# A minibinder interface with a Propionicimonas alpha/beta hydrolase

The target was an alpha/beta hydrolase family protein from Propionicimonas.

Target sequence: MRFVIAPGYLDSDEGHWQTLWQREWGAQAVRTAPSSWDEPEFEDWQAALDAAIEPGSVIVAHSLGCLATLAWLDRHPGVAAGAFLVAVPDAGRPDFPETSRGFARPTTPVADPVLMVGSTDDPYADWPFTQQTAALLGVRLVEVRGGGHLSTASGRGPWHEGRALLDEFVTGLSLTEPHP

Starting binder sequence: MILLLSFTNPEDDKYYLAEFELDEDGRLVSSEVYESDVRIVGVSDETLERLRANGFEVTETGENDYTPKLIEEN

All structures and binding outcomes described here were predicted by computation, not measured.

## The binder's second and fourth strands and adjoining loops

The first design, p.Glu19Ile, ranked level with the starting binder, which remained the current lead. On the binder's second strand, Glu19 had only grazed target His160 and Ala164. Isoleucine settled against Ala164, but this small hydrophobic contact brought no apparent benefit.

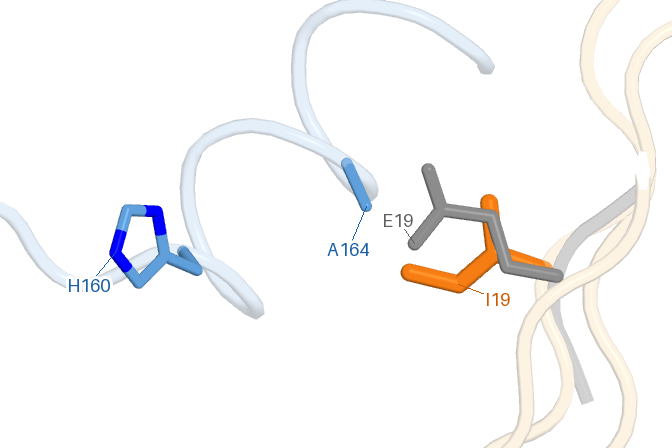
The p.Glu19Ile mutation beside target His160 and Ala164, with the old side chain gray, the new one orange and target residues blue. Only one of the repeated predictions is pictured each time, with dashes for its possible hydrogen bonds; the text goes by what most predictions agree on, which may be fewer bonds.

Combining p.Val38Ala with p.Gly42Gln gave a design that ranked better and became the current lead. In the fourth strand, Val38 had rested against target Glu161 and Leu165, whereas alanine only brushed Leu165 and the Val142–Val144 strand. Loop residue 42, previously without steady contact, formed a backbone hydrogen bond to target Arg140. Binder Ile2, Asp13 and Tyr15 also gained hydrogen bonds, while Tyr34 lost its contacts. The binder may have reseated along the target strand, though neither mutation could be credited alone.

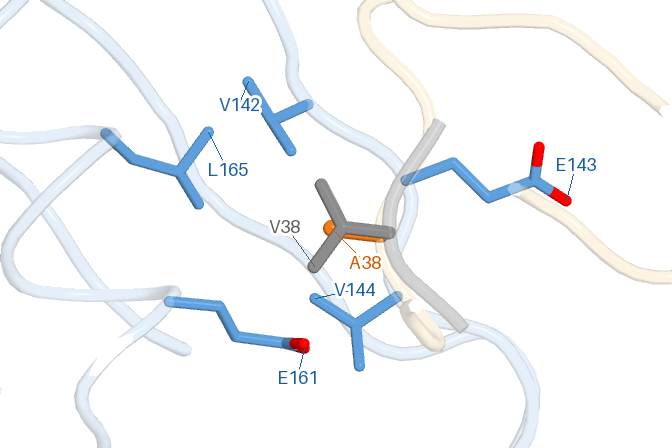
The p.Val38Ala mutation with target Val142, Glu143, Val144, Glu161 and Leu165.

The pair p.Asp37Glu and p.Ala38Val ranked worse than the current lead. Binder Asp37 had paired its backbone with target Arg145 and formed a salt bridge with Arg156. The new design could not be placed reliably, so it was unclear whether the longer acid or the restored valine was responsible.

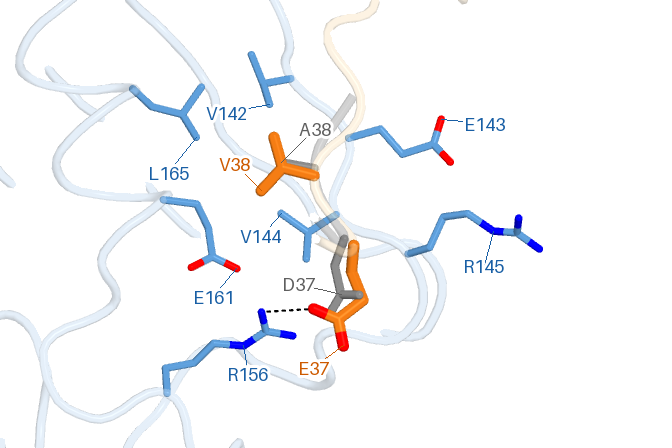
The p.Asp37Glu and p.Ala38Val mutations near target Val142–Arg145, Arg156, Glu161 and Leu165.

## The binder's N-terminal strand and the target helix

With p.Met1His and p.Ile2Asn, the design ranked worse. Histidine scarcely reached target Thr171, against which methionine had lain. Asparagine kept the backbone hydrogen bond to Thr171 and the contact with Asp167, but lost isoleucine's packing against Glu168. Reduced coverage of the target helix may have outweighed a new hydrogen bond from binder Thr47 to Glu168.

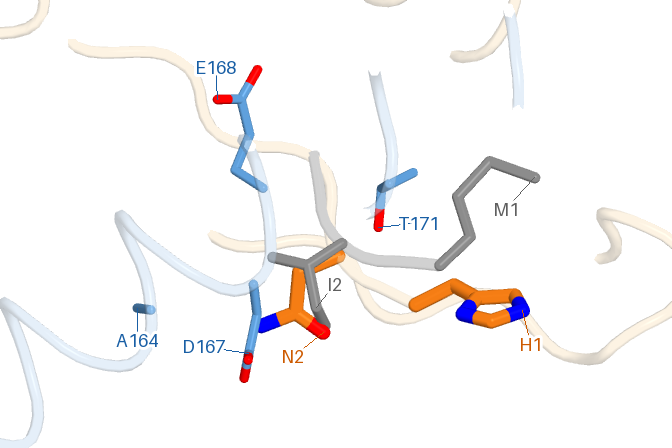
The p.Met1His and p.Ile2Asn mutations with target Ala164, Asp167, Glu168 and Thr171.

On its own, p.Met1Gln ranked better and was carried forward. Glutamine lay against target Thr171 as methionine had, and binder Arg39 gained a salt bridge with target Glu143. A flexible polar side chain may have suited this chain end, although the unchanged local contact offered little explanation.

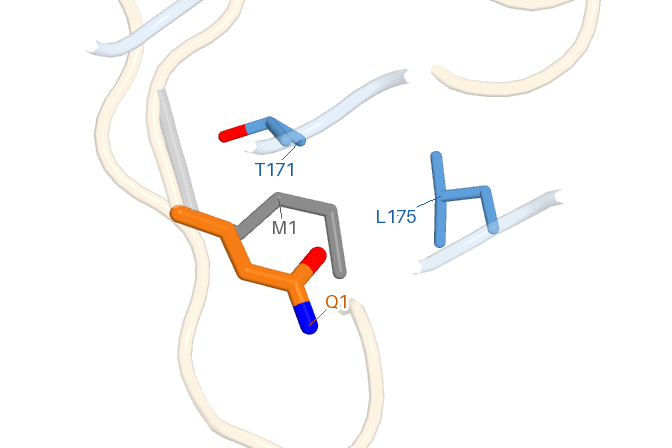
The p.Met1Gln mutation beside target Thr171 and Leu175.

A worse ranking followed p.Ile2Arg, p.Leu4Met and p.Ser44Trp together. Arginine added a salt bridge with target Asp167, methionine retained leucine's contacts with Ala164, Leu165 and Glu168, and tryptophan leaned on Arg140, which serine had hardly reached. Binder Leu17 also met target Glu161. These added contacts did not explain the decline.

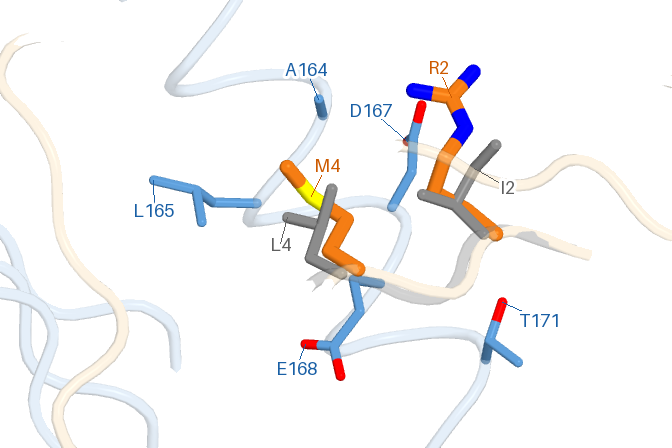
The p.Ile2Arg and p.Leu4Met mutations with target Ala164, Leu165, Asp167, Glu168 and Thr171.

## The binder loops flanking the fourth strand, and the first helix

The p.Asp37Gln design ranked about the same as the current lead and was not retained. Glutamine preserved backbone pairing with target Arg145, exchanged the Arg156 salt bridge for a hydrogen bond, and added hydrogen bonds involving Arg145 and Glu161. A negative charge therefore seemed dispensable here when other polar contacts replaced it.

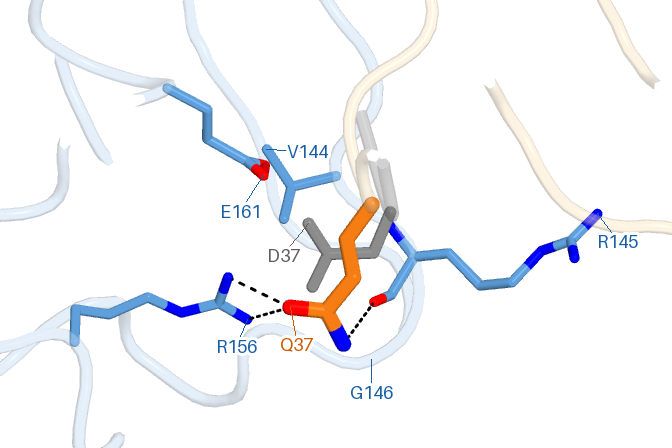
The p.Asp37Gln mutation among target Val144, Arg145, Gly146, Arg156 and Glu161.

Introducing p.Val41Met produced a design that ranked better and took over as the current lead. Both residues paired their backbone with target Leu141 and touched Leu141 and Val142, but the longer methionine also reached Glu143. Binder Gln42 gained a hydrogen bond to the Leu141 backbone, and Tyr34 regained contact with target Glu161, while binder Arg50 lost its packing against target Leu175. Methionine plausibly fitted the loop more closely to the target strand.

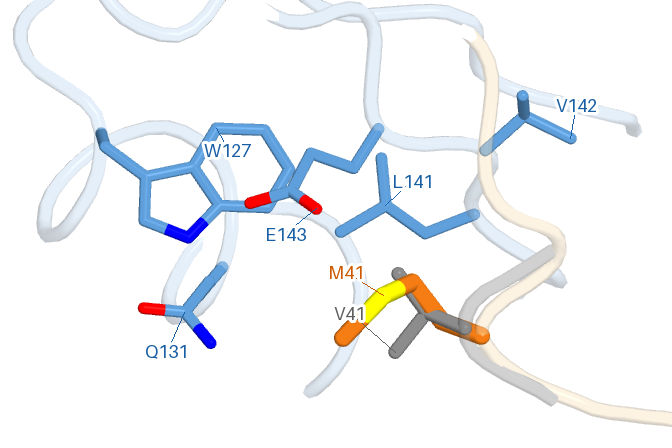
The p.Val41Met mutation with target Trp127, Gln131, Leu141, Val142 and Glu143.

The triple mutation p.Val43Thr, p.Arg50Asn and p.Leu51Ile ranked better, and all three changes were kept. Binder loop position 43 and helix position 51 had no steady target contact before or after, and position 50 merely skimmed target Leu175 in both forms. The contacts did not account for the gain, which might have arisen within the binder's own fold.

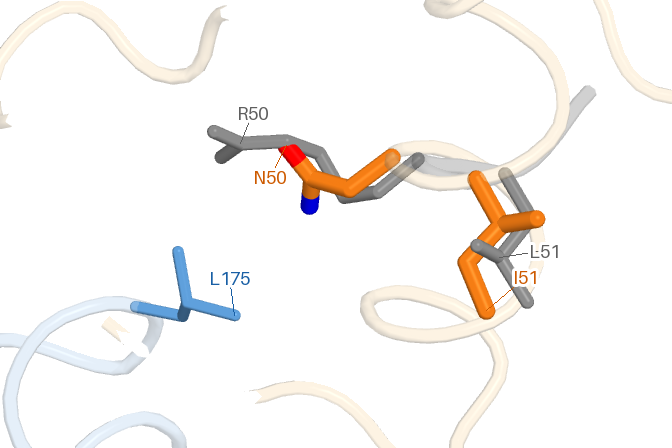
The p.Arg50Asn and p.Leu51Ile mutations with target Leu175.

The reversion p.Met41Val ranked worse. Valine maintained both backbone pairing and side-chain contact with target Leu141, but neighbouring binder Gln42 lost its packing against Arg140 and its hydrogen bond to the Leu141 backbone. This mirrored the earlier result and suggested that methionine helped partly by positioning its neighbour.

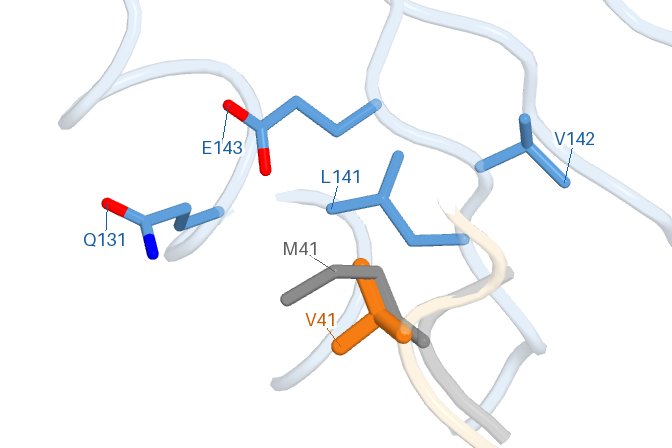
The p.Met41Val mutation with target Gln131, Leu141, Val142 and Glu143.

Together, p.Ser36Tyr and p.Arg39Lys ranked far worse than the current lead. Binder Ser36 had hydrogen-bonded to target Glu161; tyrosine instead lay against that residue and bonded to Trp159. Lysine preserved arginine's backbone pairing with target Glu143. Replacing a small polar contact with a bulky ring was a possible cause, but an effect of lysine could not be excluded.

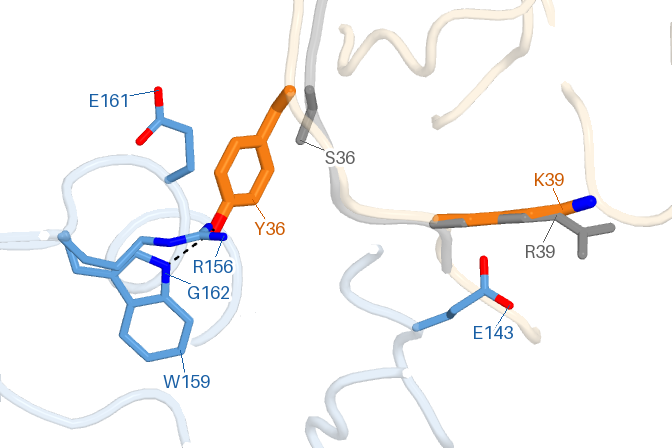
The p.Ser36Tyr and p.Arg39Lys mutations near target Glu143, Arg156, Trp159, Glu161 and Gly162.

## The binder's first strand

The single mutation p.Leu4Pro ranked far worse. Leucine had nestled against Ala164, Leu165 and Glu168 on the target helix, and with proline no reliable binding arrangement emerged. Proline lacks both leucine's reach and a backbone amide hydrogen, so it probably disturbed the strand as well as the hydrophobic contact.

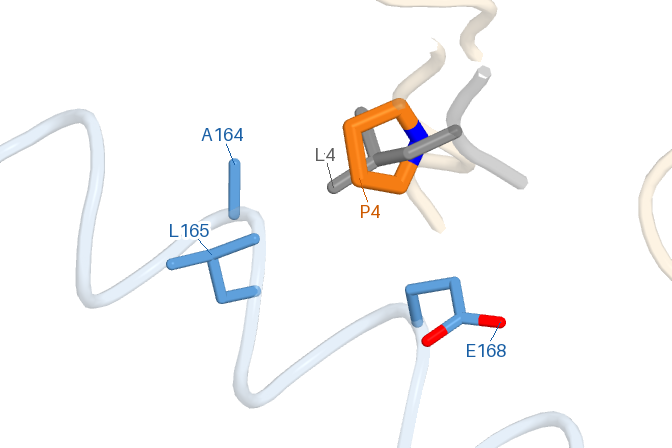
The p.Leu4Pro mutation facing target Ala164, Leu165 and Glu168.

For p.Gln1Tyr, the ranking was worse. Tyrosine still touched target Thr171. Farther away, binder Tyr34 lost contact with target Glu161, although binder Asp37 was also relieved of its proximity to that like charge. The ring may have shifted the binder, but the contacts gave no clear cause.

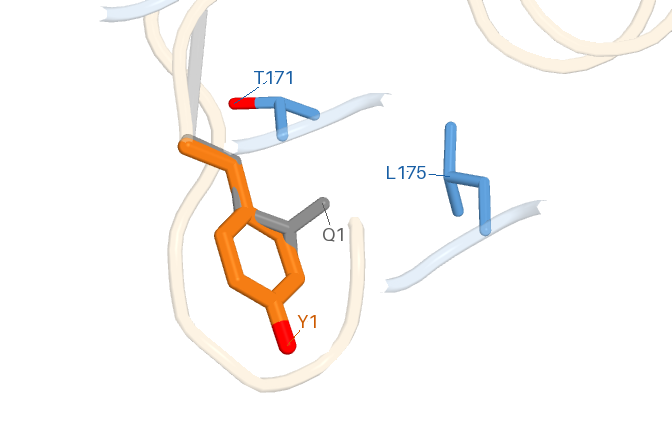
The p.Gln1Tyr mutation beside target Thr171 and Leu175.

## Binder contacts along the target strand and helix

The design bearing p.Met41Val and p.Gln42Asn ranked far worse. Valine kept the pairing with target Leu141 and touched Val142. Asparagine retained contact with Arg140 and the bond to the Leu141 backbone, but position 42 lost its backbone hydrogen bond to Arg140. Binder Arg39 gained a salt bridge with target Glu143, while Tyr34 left target Glu161. Since the decline exceeded that with valine alone, shortening residue 42 probably added a cost.

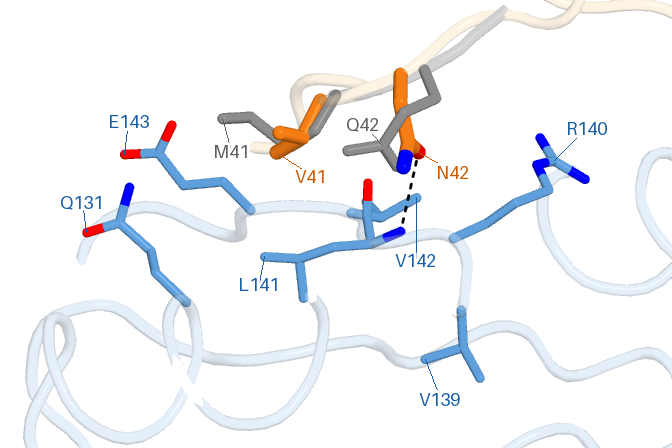
The p.Met41Val and p.Gln42Asn mutations with target Gln131 and Val139–Glu143.

Pairing p.Ser36Arg with p.Ala38Ile also ranked far worse. Arginine touched target Glu161 without serine's hydrogen bond or a salt bridge, and isoleucine pressed against Glu161 and Leu165. Binder Gln42 lost its contacts with target Arg140, and Tyr34 its contact with Glu161. The added bulk may have pushed the binder out of position, though the two effects were inseparable.

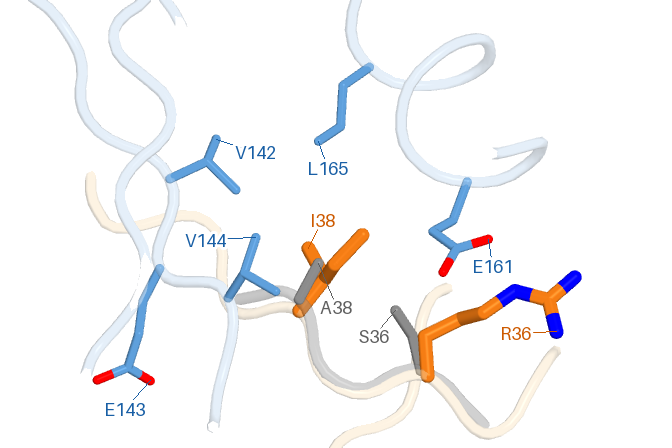
The p.Ser36Arg and p.Ala38Ile mutations with target Val142–Val144, Glu161 and Leu165.

A design combining p.Ile2Ser, p.Asp13Ser and p.Glu19Ile ranked far worse and yielded no dependable model of the complex. Binder Ile2 had covered target Asp167 and Glu168, and Asp13 had held target Arg145 through a salt bridge and a backbone hydrogen bond. Because p.Glu19Ile had been neutral in the starting binder, the serines were the likelier causes.

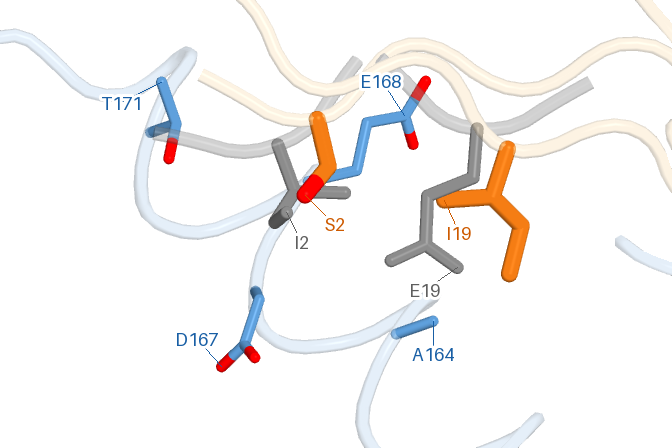
The p.Ile2Ser and p.Glu19Ile mutations with target Ala164, Asp167, Glu168 and Thr171.

## The complex as a whole

The best design carried p.Met1Gln, p.Val38Ala, p.Val41Met, p.Gly42Gln, p.Val43Thr, p.Arg50Asn and p.Leu51Ile. It ranked far better than the starting binder, and its interface was predicted with confidence.

Final binder sequence: QILLLSFTNPEDDKYYLAEFELDEDGRLVSSEVYESDARIMQTSDETLENIRANGFEVTETGENDYTPKLIEEN

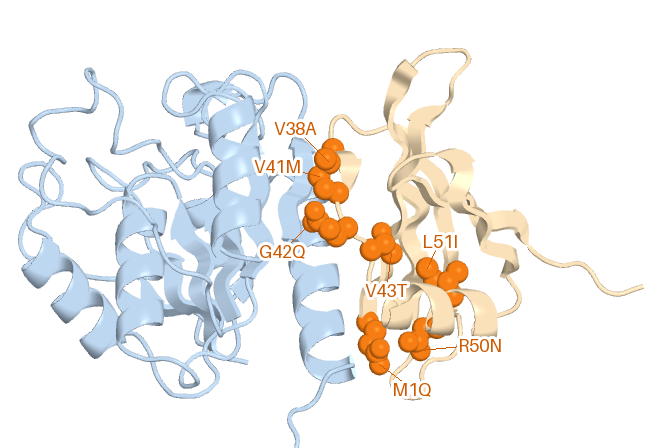
The final complex, with the target pale blue, the binder pale orange and side chains differing from the start as orange spheres.

The predictions favored a binder that ran along the target's Arg140–Arg145 segment, with backbone pairing from binder positions 37, 39 and 41 to Arg145, Glu143 and Leu141. Methionine was preferred to valine at 41, apparently supporting glutamine at 42. Position 37 accepted aspartate or glutamine opposite target Arg156. Binder Asp13 and Tyr15 supplied charge and hydrogen bonding around target Arg145 and Glu143, although neither was tested alone.

Against the target helix, the favored arrangement placed hydrophobic binder Ile2 and Leu4 over Ala164, Leu165, Asp167 and Glu168, flexible polar Gln1 beside Thr171, and small residues at binder positions 36 and 38 near Glu161 and Leu165. The predictions argued against proline at 4 and tyrosine at 1. Less certainly, because these mutations came in combinations, they disfavored polar replacements at 2, bulk at 36 or 38, and shortening of Gln42.